# Design review: an antibody Fv against V-type ATP synthase subunit F

Target, V-type ATP synthase subunit F from an unclassified Spirochaetota bacterium, possibly one domain of it: MPDSHKIAVIGTTDTIMPFRAIGAQGYEASDAKTAESILDDLLQGQFGIIYIEEAFANEFSDRIMRLNNTHRNVSITSVPGSKGGTGVSMAKIRTLVKRAIGIDIFGEKEKAK

Starting Fv: VH: QVQLVQSGAEVKKPGSSVKVSCKASGGTSNSPRISWVRQAPGQGLEWMGWINLTGGTTNYAQKFQGRVIITADESSNTAYMELNSLKSEDTAVYYCAKGAEESISPNTYRLSLYFDIWGQGTMVTVSS VL: DIVLTQTPLSLPVSLGDQASISCRSSQSLVLSDDYTALHWYLQKPGQSPKLLIYKASDRASGVPDRFSGSGSGTDFTLKISRVEAEDLGVYFCSQSLQSYTVTFGAGTKLELK

The two are predicted to dock like this:
Amino acid sequence: MPDSHKIAVIGTTDTIMPFRAIGAQGYEASDAKTAESILDDLLQGQFGIIYIEEAFANEFSDRIMRLNNTHRNVSITSVPGSKGGTGVSMAKIRTLVKRAIGIDIFGEKEKAK
Amino acid sequence: QVQLVQSGAEVKKPGSSVKVSCKASGGTSNSPRISWVRQAPGQGLEWMGWINLTGGTTNYAQKFQGRVIITADESSNTAYMELNSLKSEDTAVYYCAKGAEESISPNTYRLSLYFDIWGQGTMVTVSS
Amino acid sequence: DIVLTQTPLSLPVSLGDQASISCRSSQSLVLSDDYTALHWYLQKPGQSPKLLIYKASDRASGVPDRFSGSGSGTDFTLKISRVEAEDLGVYFCSQSLQSYTVTFGAGTKLELK
Repeated sequence: MPDSHKIAVIGTTDTIMPFRAIGAQGYEASDAKTAESILDDLLQGQFGIIYIEEAFANEFSDRIMRLNNTHRNVSITSVPGSKGGTGVSMAKIRTLVKRAIGIDIFGEKEKAK
Repeated sequence: QVQLVQSGAEVKKPGSSVKVSCKASGGTSNSPRISWVRQAPGQGLEWMGWINLTGGTTNYAQKFQGRVIITADESSNTAYMELNSLKSEDTAVYYCAKGAEESISPNTYRLSLYFDIWGQGTMVTVSS
Repeated sequence: DIVLTQTPLSLPVSLGDQASISCRSSQSLVLSDDYTALHWYLQKPGQSPKLLIYKASDRASGVPDRFSGSGSGTDFTLKISRVEAEDLGVYFCSQSLQSYTVTFGAGTKLELK
């Protein structure tokens, strides 16, 4: 049975590790060529959502747009990296997941603000 | 268990090109990437680049950018390395090799560039 | 570009000797999660290289425990506690700090006196 909520994240270690809280499969990449190569692997799988660290996704954004248009069963979306003023927070991760699958899978103990 | 089997030795003239094949067989591979590494006689190892057999994405070492073309036939699980404008300095054994995927933590993986599986090597001799 | 400097380039030994081979990197090979991108290979005469040690200290499958790797940062050592005839050949260190790129040391030839 395919997992329609199966989630992957491609990026540097610090960016991908918080996604463990949502059960995402993490794939470490340190440059855009590696990230794009991993994306090709994951398109053969059963992922419904593939997140890619923004710095890498920006280098092949036109291809991501085309893949999203031709692969209607998967959503490929960039996420901010953990560095600088645009770091990823658990609140942002939860929002991204809620938008993609329409339910909150995180449960209680979340900070309100 | 994955095995890498390469095409046979070649003798080439300067200015020509060579294309070496590397077929992956046996077992299920966790890493569909094939690297090429060469070794001139009596010399060390020199990484040339890799190809992802799925989708054909490549990455080349700067030294070989513009002279090497790495391609793949996904249906036969075969990678090819073509080196153009051959010089006598390109005389070497050419190896294909693959790395592994390793777990960093539960549900998190890194593609590794340490090579645990090597082809048998292909001697390419460039002489007039 | 990361340069690996191996010393010595030639190491004559008698069977049963201890042997020690050094690899020094122009940059630290230790990542923020303590992953160490330094690996060792043995190439016996007439054969393809074979992985001995990965991540500085982890022995590859089938490698005898007389082989050990150590080091951190920029300085790494491969030790053989008692050299056997099957250990003769050329030892290479390699680094993979920059994802999907690789450089090698020049090699250390372990040979009989």

The site has two main parts: a strand running from Q25 to E28, and a helix presenting K33, T34, E36, S37, I38, D40, D41 and Q44. A loop carrying S30 and D31 joins them. At the start, CDR-H3 pairs backbone to backbone with the strand, CDR-H1 and CDR-H2 meet the helix, and CDR-L3 touches S30 and T34.

Every structure and outcome here is a computed prediction, and nothing has been measured in an assay. Binder residues are marked VH or VL and numbered sequentially along each chain; unmarked residues belong to the target. Each trial is compared with the baseline, the best design up to that point.

## Trial 1: VH T58P

VH T58P makes computed binding go down. The CDR-H2 threonine only grazes K33, yet with proline the Fv has no reliable placement on the target. So light a contact does not explain the loss. Proline removes a backbone NH and restricts the chain, so it may distort the loop. The threonine stays.

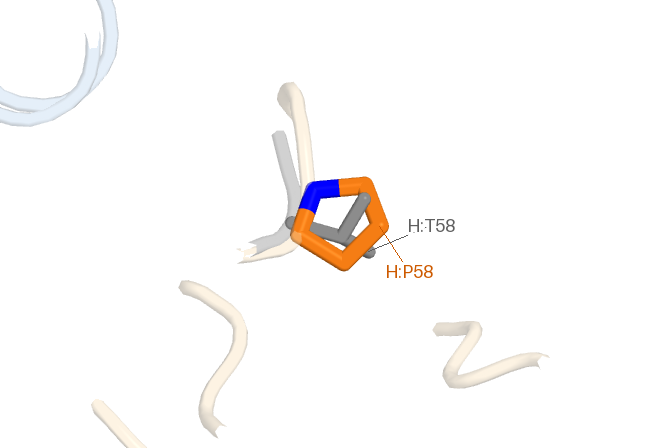
VH T58P overlaid on the baseline pose, with the old side chain gray, the new one orange, and no target residues (blue in these close-ups) near enough to draw. Only one of the repeated predictions is pictured each time, with dashes for its possible hydrogen bonds; the description keeps to bonds found in a majority of the models.

## Trial 2: VH N107D

With VH N107D, the modelled interface deteriorates sharply. This CDR-H3 asparagine hydrogen-bonds to G26, backbone to backbone. Aspartate could in principle do the same, but the variant finds no convincing binding mode. Since the two side chains are almost the same shape, the likely problem is negative charge beside the paired strand. The mutation is dropped.

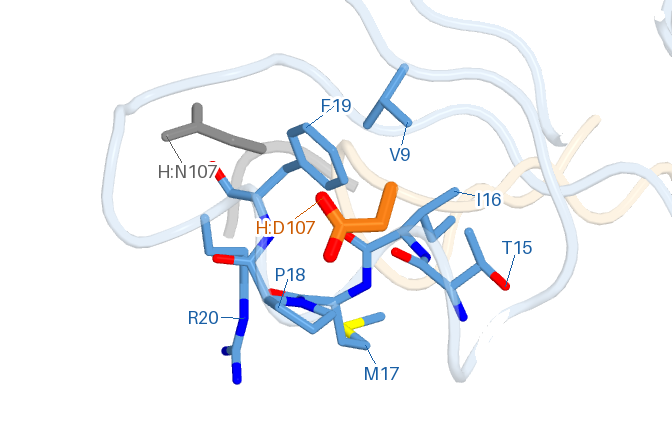
VH N107D overlaid on the baseline pose, with target residues including I16, M17 and R20.

## Trial 3: VL Y100L

VL Y100L leaves computed binding about level. The CDR-L3 tyrosine rests against T34, while leucine touches both T34 and K33. Hydrogen bonds also appear from VH N59 to K33 and from VH T108 to R20, with no net benefit. The aromatic ring seems dispensable here, but the baseline keeps it.

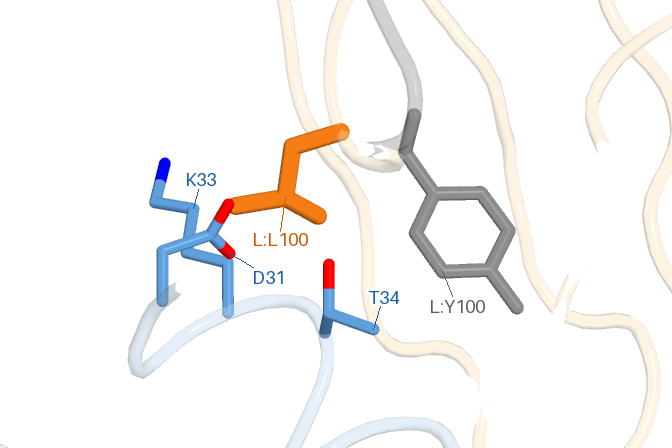
VL Y100L beside target D31, K33 and T34.

## Trial 4: VH T57V

The modelled interface improves with VH T57V. The CDR-H2 threonine lies against S37 and hydrogen-bonds to D40. Valine, with a methyl in place of the hydroxyl, gives up that bond, keeps S37 and adds contact with E36. Nonpolar packing on the helix is apparently worth more here than a hydrogen bond that water could also supply. The mutation joins the baseline.

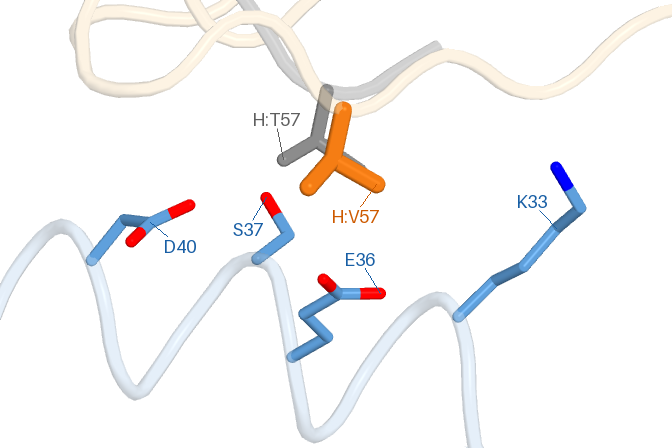
VH T57V beside target K33, E36, S37 and D40.

## Trial 5: VH Y109M

Computed binding goes down steeply with VH Y109M. The tyrosine is central to the CDR-H3 strand pairing, with backbone hydrogen bonds to G26 and E28 and its side chain against Y27. With methionine, the position of the Fv becomes uncertain. A flexible side chain probably cannot replace the flat ring in steadying the pairing, so tyrosine is retained.

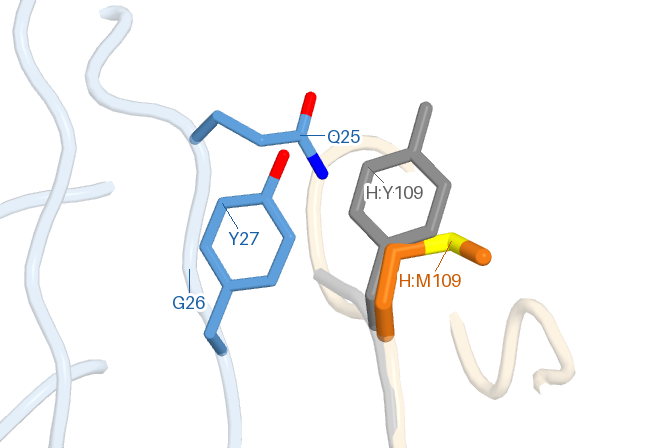
VH Y109M with target Q25, G26 and Y27.

## Trial 6: VH R110Q/VL Y100F

Together, VH R110Q/VL Y100F make the modelled interface deteriorate badly. In the baseline, the CDR-H3 arginine lies along E28 and forms a salt bridge with it, and VL Y100 touches T34. The variant has no dependable docking to compare. Losing the salt bridge is the likelier cause, given that VL position 100 tolerates leucine, but neither mutation is tested alone. Both are discarded.

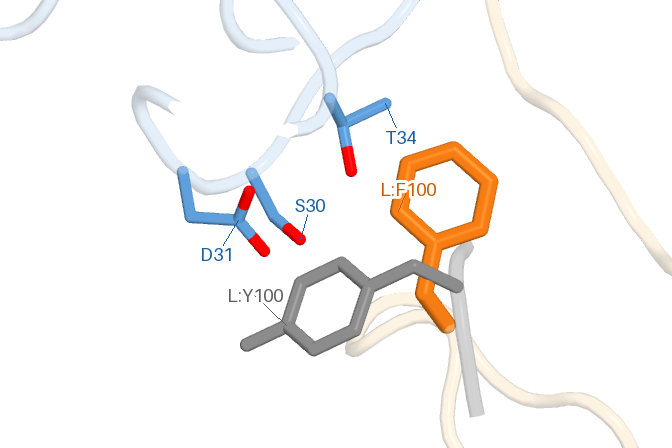
VL Y100F overlaid on the baseline pose, near target S30, D31 and T34.

## Trial 7: VH P32D

VH P32D makes computed binding go up. The CDR-H1 proline just brushes D41, and the aspartate has no persistent target contact, so contacts do not explain the gain. Removing proline may let the loop settle better around VH R33, which bonds to S37 and D41. The aspartate is carried forward.

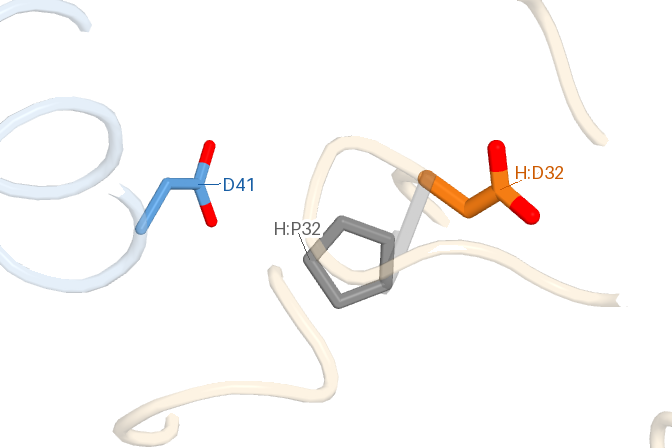
VH P32D near target D41.

## Trial 8: VH T108G

A large deterioration of the modelled interface follows VH T108G. The threonine sits against G26, between the two CDR-H3 residues that pair with the strand. With glycine, no well-defined complex emerges. Threonine's branched side chain favors an extended backbone, so glycine plausibly costs both packing and rigidity. The baseline is unchanged.

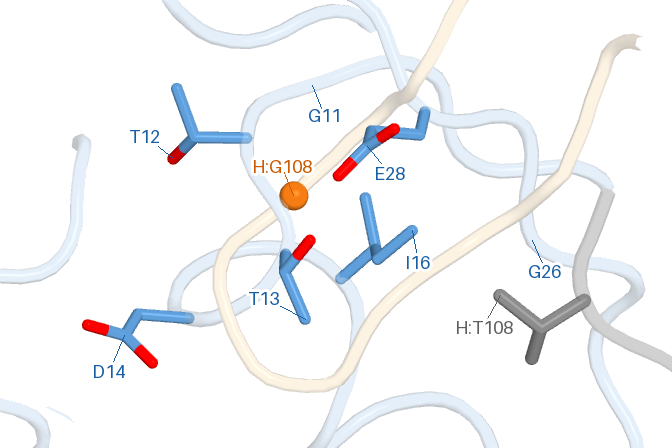
VH T108G overlaid on the baseline pose, with target residues including T13, I16, G26 and E28.

## Trial 9: VH E101Y/P106E

Computed binding goes up with VH E101Y/P106E, both in CDR-H3. Glutamate at VH 101 hardly reaches Y27, whereas tyrosine lies against Y27, I38 and D41 and hydrogen-bonds to D41, bridging strand and helix. VH position 106 only skims R20 before and after, and VH W50 loses a contact with T34. The contacts point toward the tyrosine, although this trial cannot divide the credit. Both mutations enter the baseline.

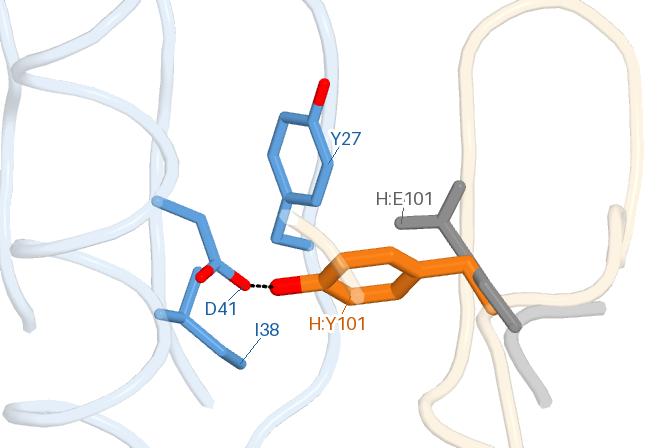
VH E101Y with target Y27, I38 and D41.

## Trial 10: VH N52L

Under VH N52L, the modelled interface deteriorates. The CDR-H2 asparagine hydrogen-bonds to the S37 backbone and to D41, while leucine merely presses against D40 and D41. VH R33 also loses a hydrogen bond to S37, and new contacts from VH V57 to D40 and VH N59 to K33 do not compensate. Leucine probably covers these acidic groups without offering them a partner. The asparagine remains.

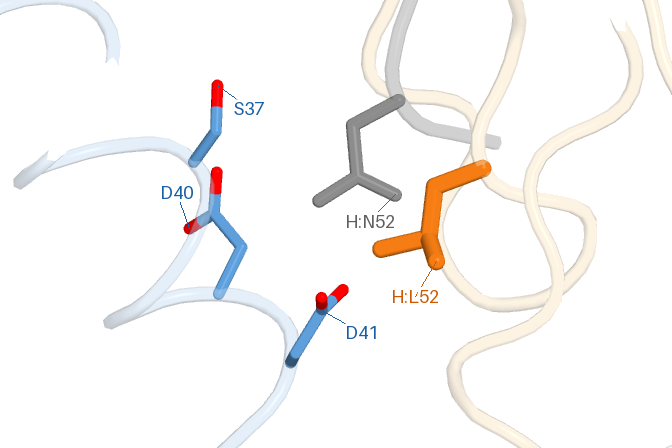
VH N52L beside target S37, D40 and D41.

## Trial 11: VH Y101I

VH Y101I sends computed binding down. Isoleucine still touches Y27 but loses I38 and D41, including the hydrogen bond. Nearby, VH Y109 gains Q25 and VH L111 gains T34, while VH T108 slips off G26. This single mutation supports a real role for the tyrosine, whose reach and hydroxyl seem to matter beyond simple hydrophobicity. It stays in the baseline.

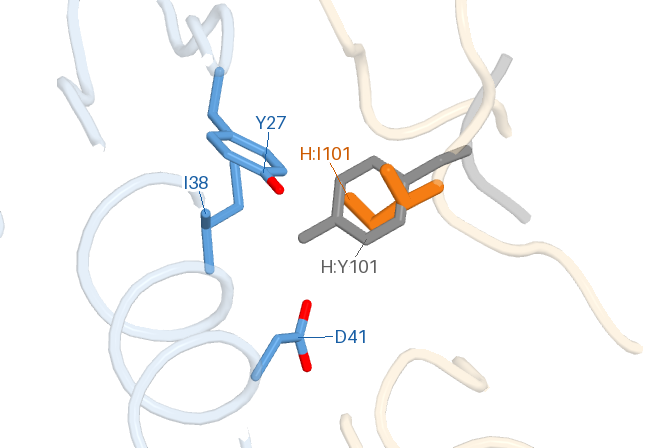
VH Y101I with target Y27, I38 and D41.

## Trial 12: VH N52Y

The modelled interface deteriorates severely with VH N52Y. The hydrogen bonds to S37 and D41 disappear, and the tyrosine contacts Q44 instead, farther along the helix. The ring is probably too large for the asparagine's place. Taken with the leucine result, this suggests a need for a compact polar side chain, and the mutation is not kept.

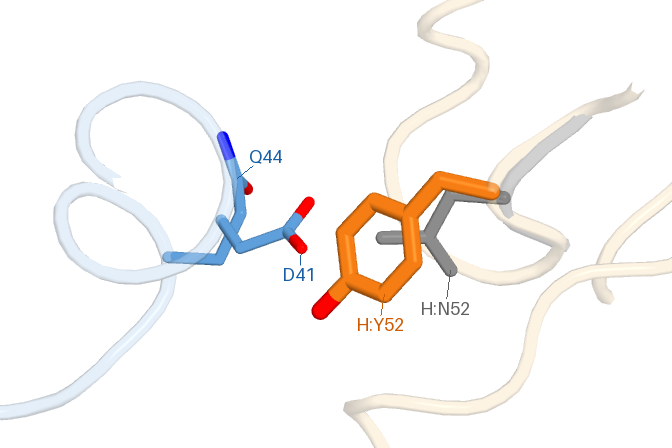
VH N52Y near target D41 and Q44, with the baseline binder overlaid on the variant's pose.

## Trial 13: VH G56R

With VH G56R, computed binding goes up. The CDR-H2 glycine has no lasting target contact, while arginine lies against D40, though it also nears the like-charged R63. VH W50 regains T34, VH V57 reaches K33, and VH N59 hydrogen-bonds to D31. In exchange, VH N52 loses its bond to D41 and VH T54 leaves Q44. The gain may come from positive charge near the acidic helix, from the reseated loop, or from both. The arginine is adopted.

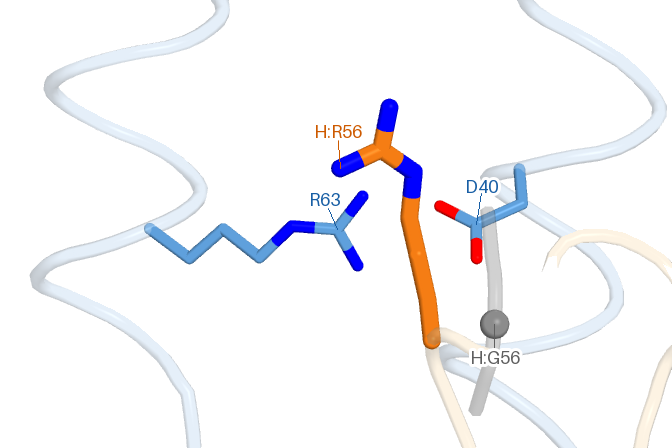
VH G56R with target D40 and R63.

## Trial 14: VH N59F/Y101S

VH N59F/Y101S brings computed binding down heavily, and the variant cannot be placed with confidence. Phenylalanine cannot reproduce the hydrogen bond to D31 made by VH N59, which also touches K33. Serine is too short to span Y27, I38 and D41 as VH Y101 does. Either change could be damaging, and their shares are unknown. Neither is carried forward.

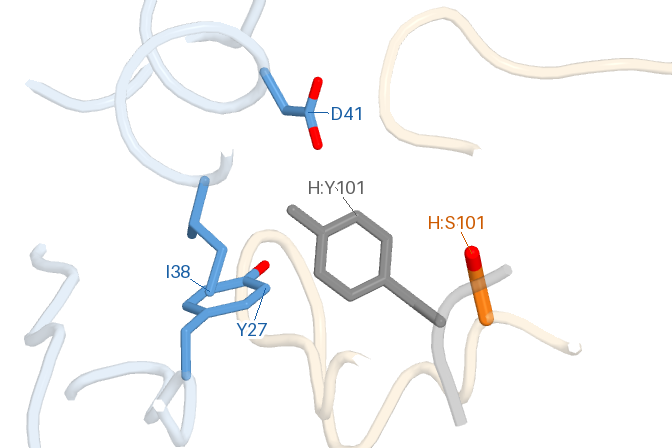
VH Y101S overlaid on the baseline pose, with target Y27, I38 and D41.

## Trial 15: VH N107S

The modelled interface is essentially as good with VH N107S as without it. In this baseline, the asparagine also hydrogen-bonds to the A24 backbone and touches Q25. Serine loses both contacts but preserves the backbone bond to G26, while VH R33 packs less against S37. The backbone bond appears to be what counts, which fits charge being the trouble with aspartate. The baseline keeps asparagine.

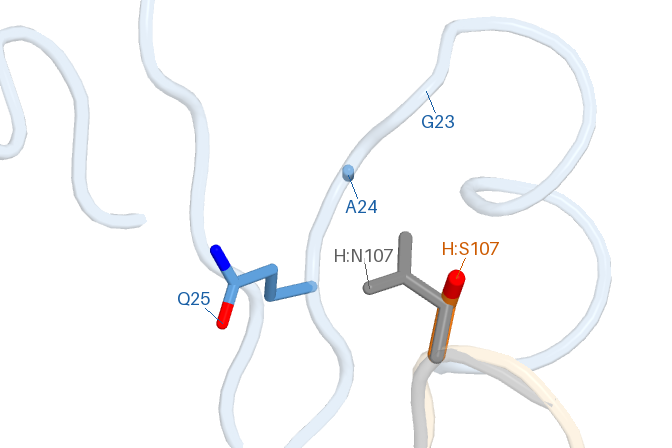
VH N107S beside target G23, A24 and Q25.

## The resulting design

The best design is the baseline from trial 13, carrying VH P32D/G56R/T57V/E101Y/P106E with VL unchanged. Its computed binding is far above that of the starting Fv, and its interface is modelled with confidence.

Final Fv: VH: QVQLVQSGAEVKKPGSSVKVSCKASGGTSNSDRISWVRQAPGQGLEWMGWINLTGRVTNYAQKFQGRVIITADESSNTAYMELNSLKSEDTAVYYCAKGAYESISENTYRLSLYFDIWGQGTMVTVSS VL: DIVLTQTPLSLPVSLGDQASISCRSSQSLVLSDDYTALHWYLQKPGQSPKLLIYKASDRASGVPDRFSGSGSGTDFTLKISRVEAEDLGVYFCSQSLQSYTVTFGAGTKLELK

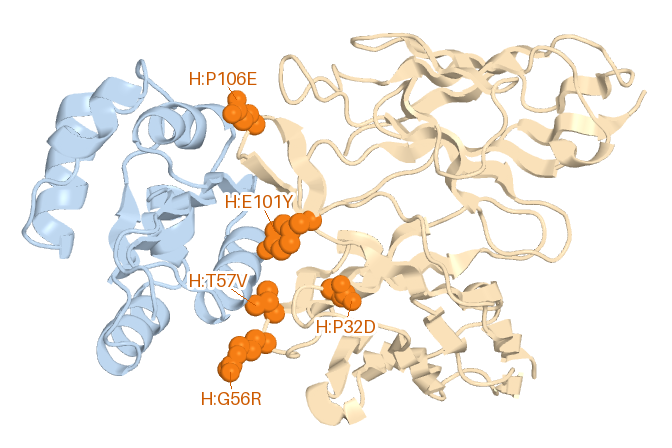
The whole final complex, with the target pale blue, the binder pale orange, and side chains that differ from the start as orange spheres.

## What this target wants from a binder

Along the strand, the predictions favor an intact CDR-H3 backbone pairing with G26 and E28. That means a small neutral polar residue at VH 107, threonine at VH 108 and tyrosine at VH 109 against Y27. Arginine at VH 110 is worth keeping opposite E28, although the evidence comes from a double mutation. Tyrosine at VH 101 links Y27 to I38 and D41.

On the helix, they favor valine at VH 57 against E36 and S37, arginine at VH 56 by D40, and a compact hydrogen-bonding residue at VH 52. VH R33 bonds to S37 and D41 in both the starting and final models but is never varied, and VH N59, which meets D31, is never varied alone. Aspartate is preferred to proline at VH 32, the value of glutamate at VH 106 is unresolved, and VL 100 accepts tyrosine or leucine.

The predictions argue against aspartate at VH 107, flexible replacements at VH 108 and 109, shorter side chains at VH 101, nonpolar or bulky ones at VH 52, and proline at VH 58.